User: The target is a homing endonuclease LAGLIDADG domain-containing protein from Burkholderiales.

Target sequence: MNNLTSVVVPEPAQFYCEADERNFFTWLSGIDGISKYVGTQSGLNLTIPTPMDRGSFYDLVGLLSRYSLDLKCLRPLTINHPDQWFTDKKNYWYEKVFSS

Starting antibody Fv, with heavy (HC) and light (LC) chains each numbered sequentially: VH: EVQLVQSGAEVKKPGESLKISCKGSGYSLTYIFIGWVRQMPGKGLEWMGIILLYTGLTRYSPSFQGQVTISADKSITTAYLQWSSLKASDTAMYYCARIDFYKADSDSLLWGQGTLVTVSS VL: DIVMTQTPLSSPVTLGQPASISCRSSQSLDLSNGTISLSWLQQRPGQPPRLLIYEGSNRASGVPDRFSGSGAGTDFTLKISRVEAEDVGVYYCMQMTIHKLTFGGGTKVEIK

All structures and binding outcomes here come from prediction, not measurement.

What is the expected outcome of LC I98→M relative to the starting design?

Expert: Binding is likely to be greatly impaired. LC I98, in CDR-L3, rests against target S29, K36 and Y37, and its backbone hydrogen-bonds to that of target S35. The methionine mutant has no reliable binding pose, perhaps because a longer, flexible side chain fits this site less well. The starting design remains the current lead.

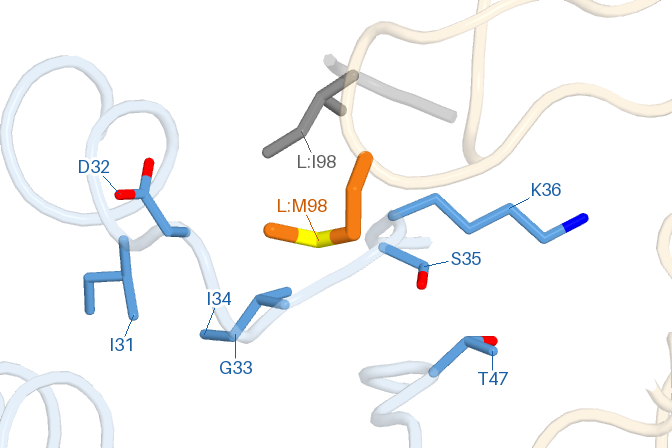
LC I98→M is overlaid on the starting pose near target I34, S35 and K36, with the old side chain gray, the new one orange and target residues blue. Here and below, any dashes link polar atoms that lie close in one sampled model; some don't hold up in repeat predictions, and the text doesn't count them.

User: True or false: HC Y31→K weakens binding.

Expert: False, predicted binding is stronger. The CDR-H1 tyrosine hydrogen-bonds to target E21 and touches F25 on the same helix. Lysine keeps the F25 contact and forms a salt bridge with E21, so charge pairing probably explains the gain. HC Y102 also picks up a contact with target Y37. This mutant becomes the current lead.

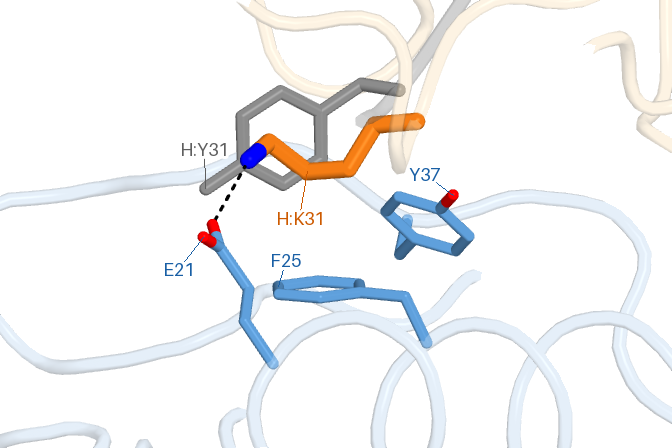
HC Y31→K is shown with target E21, F25 and Y37.

User: Give me a call on LC S32→L: keep, cut or indifferent?

Expert: Cut; predicted binding worsens sharply. LC S32, in CDR-L1, pairs backbone to backbone with target L4, touches T5 and hydrogen-bonds to the backbone of S6. With leucine, the complex cannot be modelled with confidence. A bulky, nonpolar side chain may disrupt this close approach to the target strand.

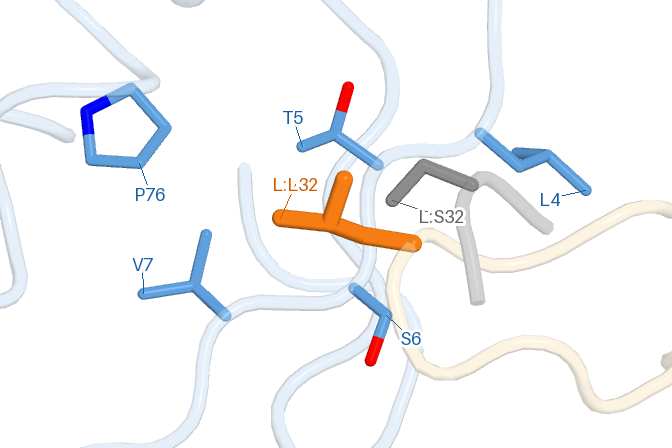
LC S32→L is overlaid on the current lead's pose beside target L4, T5 and S6.

User: Were the binder to carry LC H99→N, how would it fare?

Expert: Likely far worse than the current lead. This CDR-L3 histidine hydrogen-bonds to the target backbone at I31, D32 and I34 and leans on D32. Asparagine retains only the bond to D32, suggesting that it is too short to span the loop as the ring does. Histidine stays.

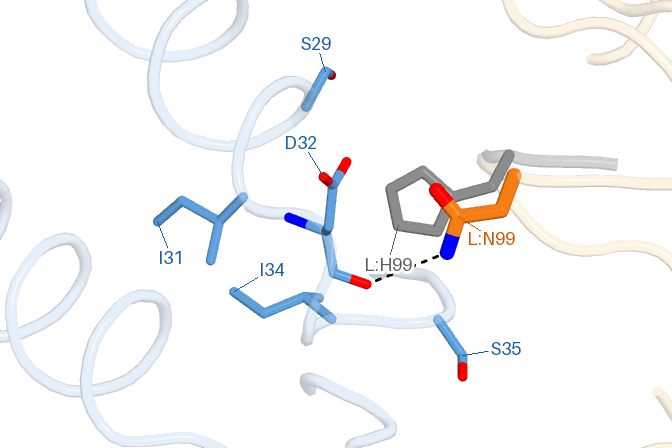
LC H99→N is shown with target I31, D32 and I34.

User: Does HC F33→L tend to improve or spoil binding?

Expert: It is predicted to spoil it badly. HC F33, in CDR-H1, only grazes target S29 and Y37, yet the leucine mutant has no dependable pose. Such light contacts do not explain the loss, though the ring may support the neighboring binder loops. Phenylalanine stays.

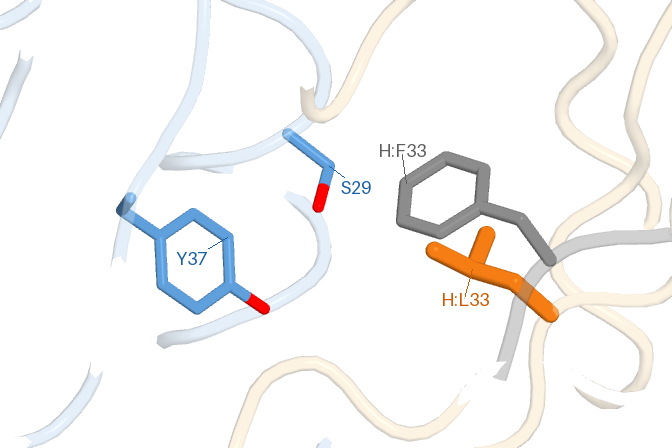
HC F33→L is shown with target S29 and Y37.

User: Is this binder improved by LC I98→P?

Expert: It appears not; predicted binding is far worse, with no trustworthy pose. Proline lacks an amide hydrogen and constrains the backbone, which could disturb both isoleucine's backbone pairing with target S35 and its fit against S29, K36 and Y37. The replacement is dropped.

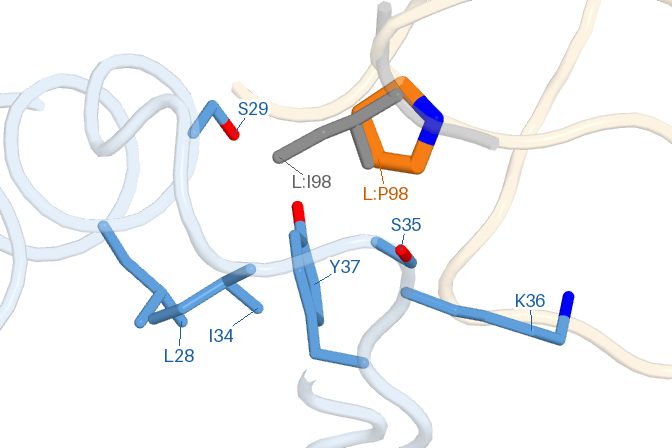
LC I98→P is shown with target S29, S35, K36 and Y37.

User: Report the expected outcome of LC S32→R.

Expert: Likely much impaired relative to the current lead. Serine nestles along target L4, T5 and S6, whereas the arginine mutant cannot be placed reliably. Since a charged side chain fails here as a nonpolar one does, size is the probable problem. Serine stays.

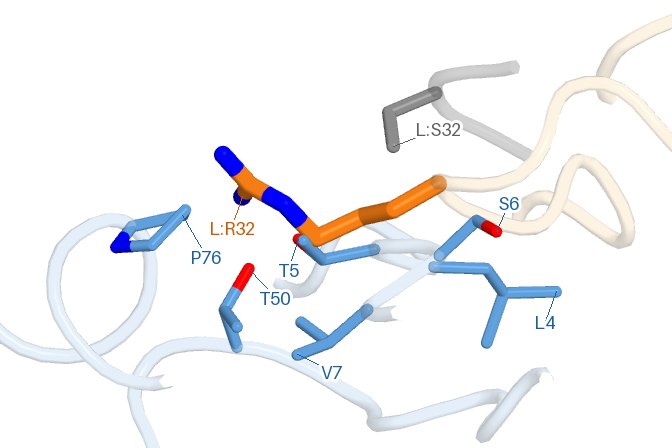
LC S32→R is overlaid on the current lead's pose near target L4, T5, S6 and V7.

User: True or false: HC Y54→A makes this a weaker binder.

Expert: False, it is predicted to become stronger. The CDR-H2 tyrosine hydrogen-bonds to target E18 and lies against E18 and R22. Alanine keeps only the R22 contact, but HC T30 now meets target E21, and HC L52 meets target T26. Removing the ring may let the loops settle against the helix. This mutant, still carrying HC K31, becomes the current lead.

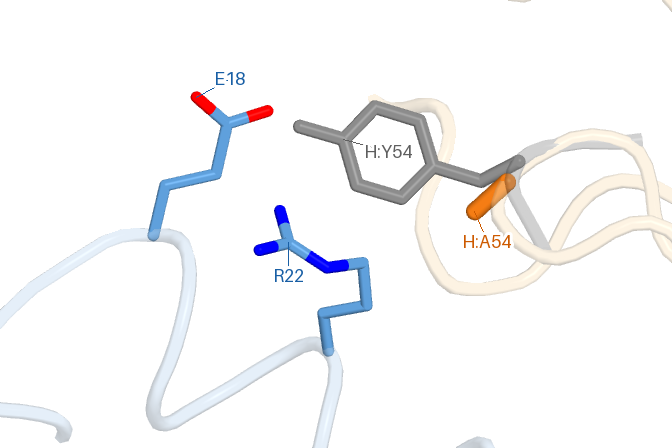
HC Y54→A is shown with target E18 and R22.

User: Keep, cut or indifferent on HC A54→Q?

Expert: Cut; expected binding falls steeply. Alanine sits against target R22, while glutamine leaves the pose uncertain. A flexible polar side chain may hinder the close fit, although size alone cannot be the reason, since the larger tyrosine supports a pose.

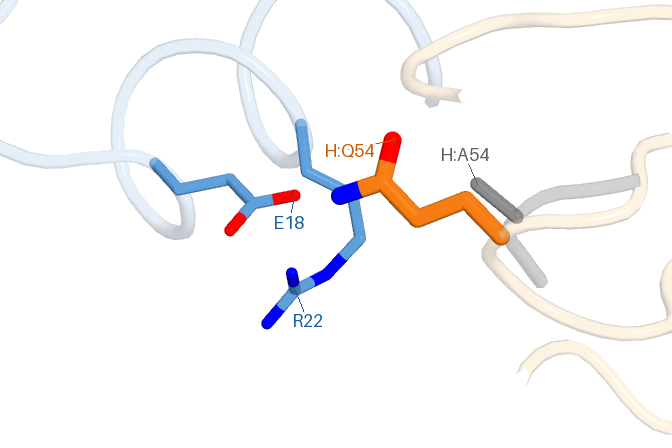
HC A54→Q is overlaid on the current lead's pose beside target E18 and R22.

User: How would the binder fare with LC L31→I?

Expert: Likely better than the current lead. The CDR-L1 leucine touches target L4 and T47, and isoleucine reaches S6 as well. Branching nearer the backbone may suit this strand surface. Elsewhere, HC A104 gains contact with target V38, while LC N33 loses its hydrogen bond to target S6. The replacement joins the current lead.

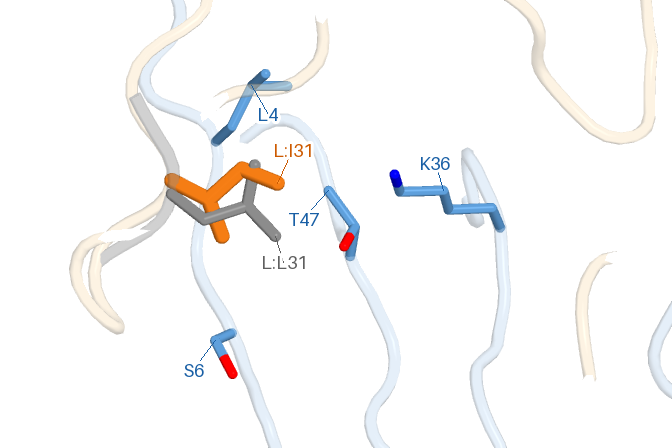
LC L31→I is shown with target L4, S6 and T47.

User: Would LC N33→Y tend to improve binding or spoil it?

Expert: It is expected to spoil it severely. The CDR-L1 asparagine rests on target S6, and no convincing pose emerges with tyrosine. The rigid ring may be hard to accommodate beside the strand, so asparagine stays.

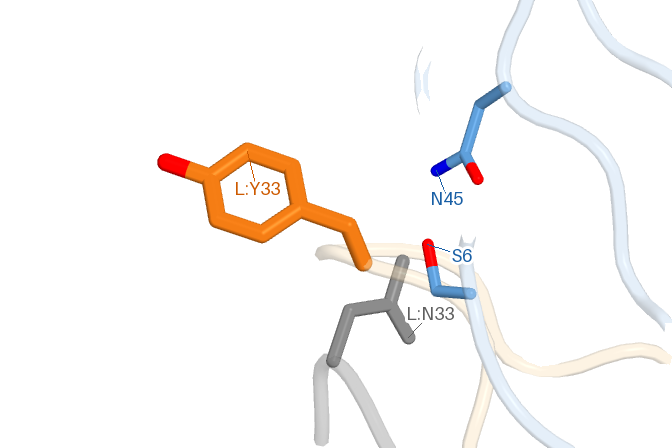
LC N33→Y is shown with target S6 and N45.

User: Is the binder improved by LC N33→R?

Expert: It appears not; predicted binding worsens, though less than with tyrosine. Arginine touches target S6 just as asparagine does, so the contacts leave the loss unexplained. Both replacements are consistent with a preference for a compact residue, and the current lead is unchanged.

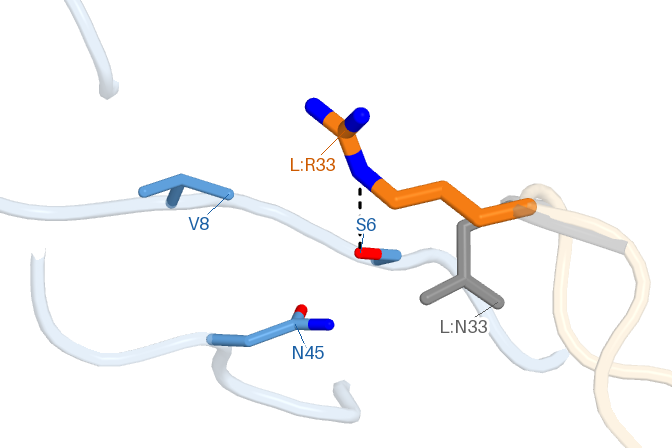
LC N33→R is shown with target S6, V8 and N45.

User: What outcome is expected for HC T55→S?

Expert: Binding is likely improved. The CDR-H2 threonine touches target R22 and T26. Serine gives up R22 but stays against T26 and adds a hydrogen bond to it, perhaps because losing the methyl group frees the hydroxyl to turn. Although HC Y102 loses contact with target Y37, this mutant becomes the current lead.

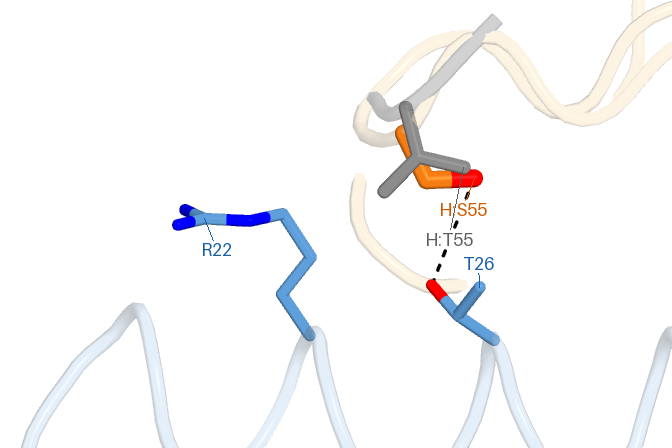
HC T55→S is shown with target R22 and T26.

User: True or false: HC F33→Y weakens binding.

Expert: True, predicted binding is much weaker. In the current lead, phenylalanine lies against target S29, and adding a hydroxyl leaves no reliable pose. Taken with the leucine mutant, this suggests a site suited to phenylalanine's particular nonpolar shape. The replacement is dropped.

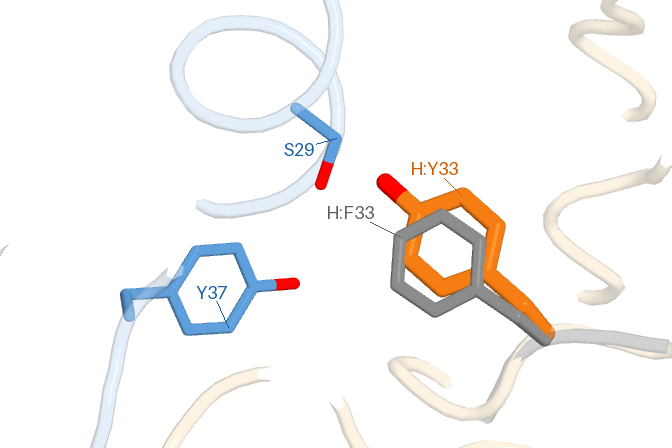
HC F33→Y is overlaid on the current lead's pose near target S29 and Y37.

User: What is the call on HC K31→Y: keep, cut or indifferent?

Expert: Cut; modelled binding is far worse. Lysine touches target F25 and forms a salt bridge with E21, which tyrosine cannot do. The reversion has no dependable pose even though the starting design has one with tyrosine, so the intervening replacements may increase reliance on that charge pair.

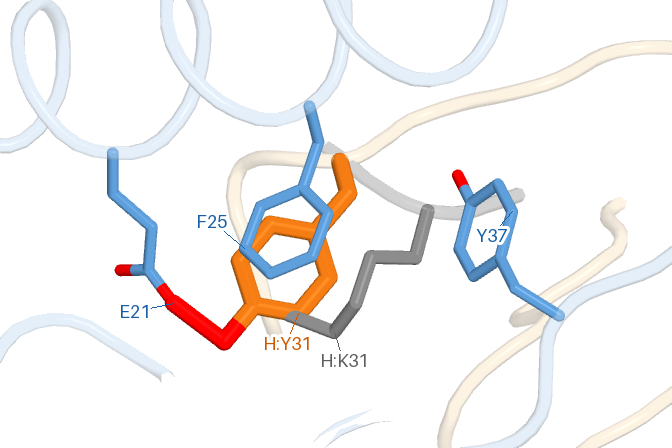
HC K31→Y is shown with target E21, F25 and Y37.

User: Were the binder to carry HC S55→L, how would it compare?

Expert: Likely far worse than the current lead. Leucine touches target R22 and T26, as threonine does, but cannot make serine's hydrogen bond to T26. A small hydroxyl side chain seems to suit this polar patch better than added hydrophobic bulk. Serine stays.

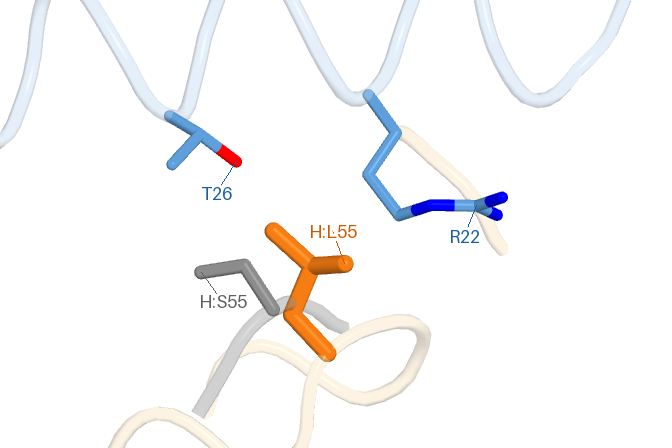
HC S55→L is shown with target R22 and T26.

User: Does HC K31→L tend to help or harm binding?

Expert: It is predicted to harm it greatly, leaving the pose unresolved. Leucine could in principle rest on target F25 as lysine does, but it offers no charge to target E21. That again points to the salt bridge, and lysine stays.

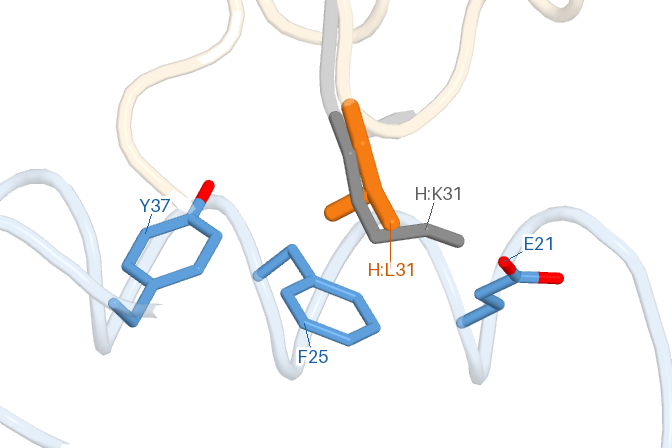
HC K31→L is overlaid on the current lead's pose beside target E21, F25 and Y37.

User: Is this binder improved by LC I98→N?

Expert: It appears not; computed binding drops sharply. Asparagine keeps the backbone bond to target S35 and the contacts with K36 and Y37, but loses S29. HC K31 and HC Y102 gain contact with target Y37, while LC H99 no longer leans on target D32. Together with methionine and proline, this suggests that isoleucine's branched, nonpolar shape matters. Isoleucine stays.

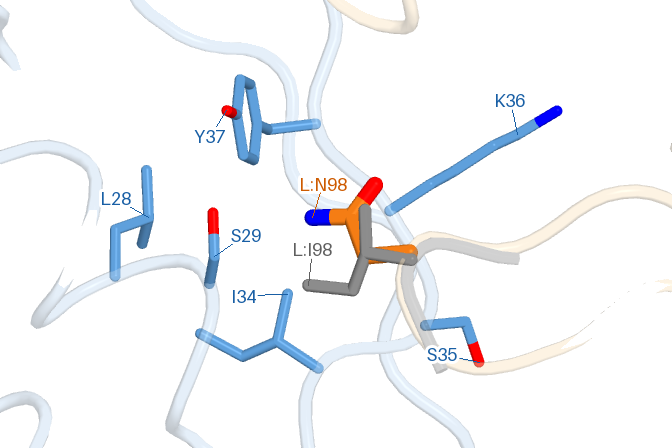
LC I98→N is shown with target S29, S35, K36 and Y37.

User: Which design ranks best overall?

Expert: The one carrying HC Y31→K, HC Y54→A, HC T55→S and LC L31→I. It is predicted to bind far better than the start, with a confidently modelled interface.

Its sequence: VH: EVQLVQSGAEVKKPGESLKISCKGSGYSLTKIFIGWVRQMPGKGLEWMGIILLASGLTRYSPSFQGQVTISADKSITTAYLQWSSLKASDTAMYYCARIDFYKADSDSLLWGQGTLVTVSS VL: DIVMTQTPLSSPVTLGQPASISCRSSQSLDISNGTISLSWLQQRPGQPPRLLIYEGSNRASGVPDRFSGSGAGTDFTLKISRVEAEDVGVYYCMQMTIHKLTFGGGTKVEIK

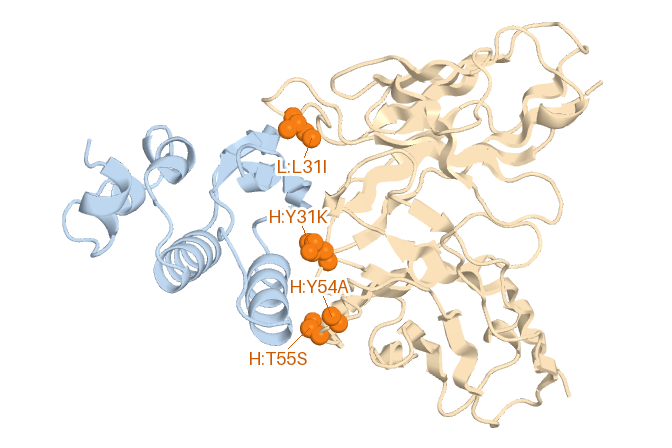
The whole final complex is shown with the target pale blue, the binder pale orange and the side chains that differ from the start as orange spheres.

User: What does this target want from a binder?

Expert: Along the target helix, the predictions favor lysine at HC 31 to pair with target E21, alanine at HC 54 against target R22, serine at HC 55 to hydrogen-bond with target T26, and phenylalanine at HC 33 beside target S29.

Along the target's strands and adjoining loop, they favor branched, nonpolar isoleucine at LC 31 and LC 98, compact serine and asparagine at LC 32 and LC 33, and histidine at LC 99 to engage the target backbone. HC R59 forms a salt bridge with target D32, and HC Y102 hydrogen-bonds to target E11 and G39, though no mutant tests either position.

The predictions argue against bulk at LC 32, LC 33 and HC 55, tyrosine or glutamine at HC 54, losing the positive charge at HC 31, and even seemingly mild replacements of HC F33, LC I98 or LC H99.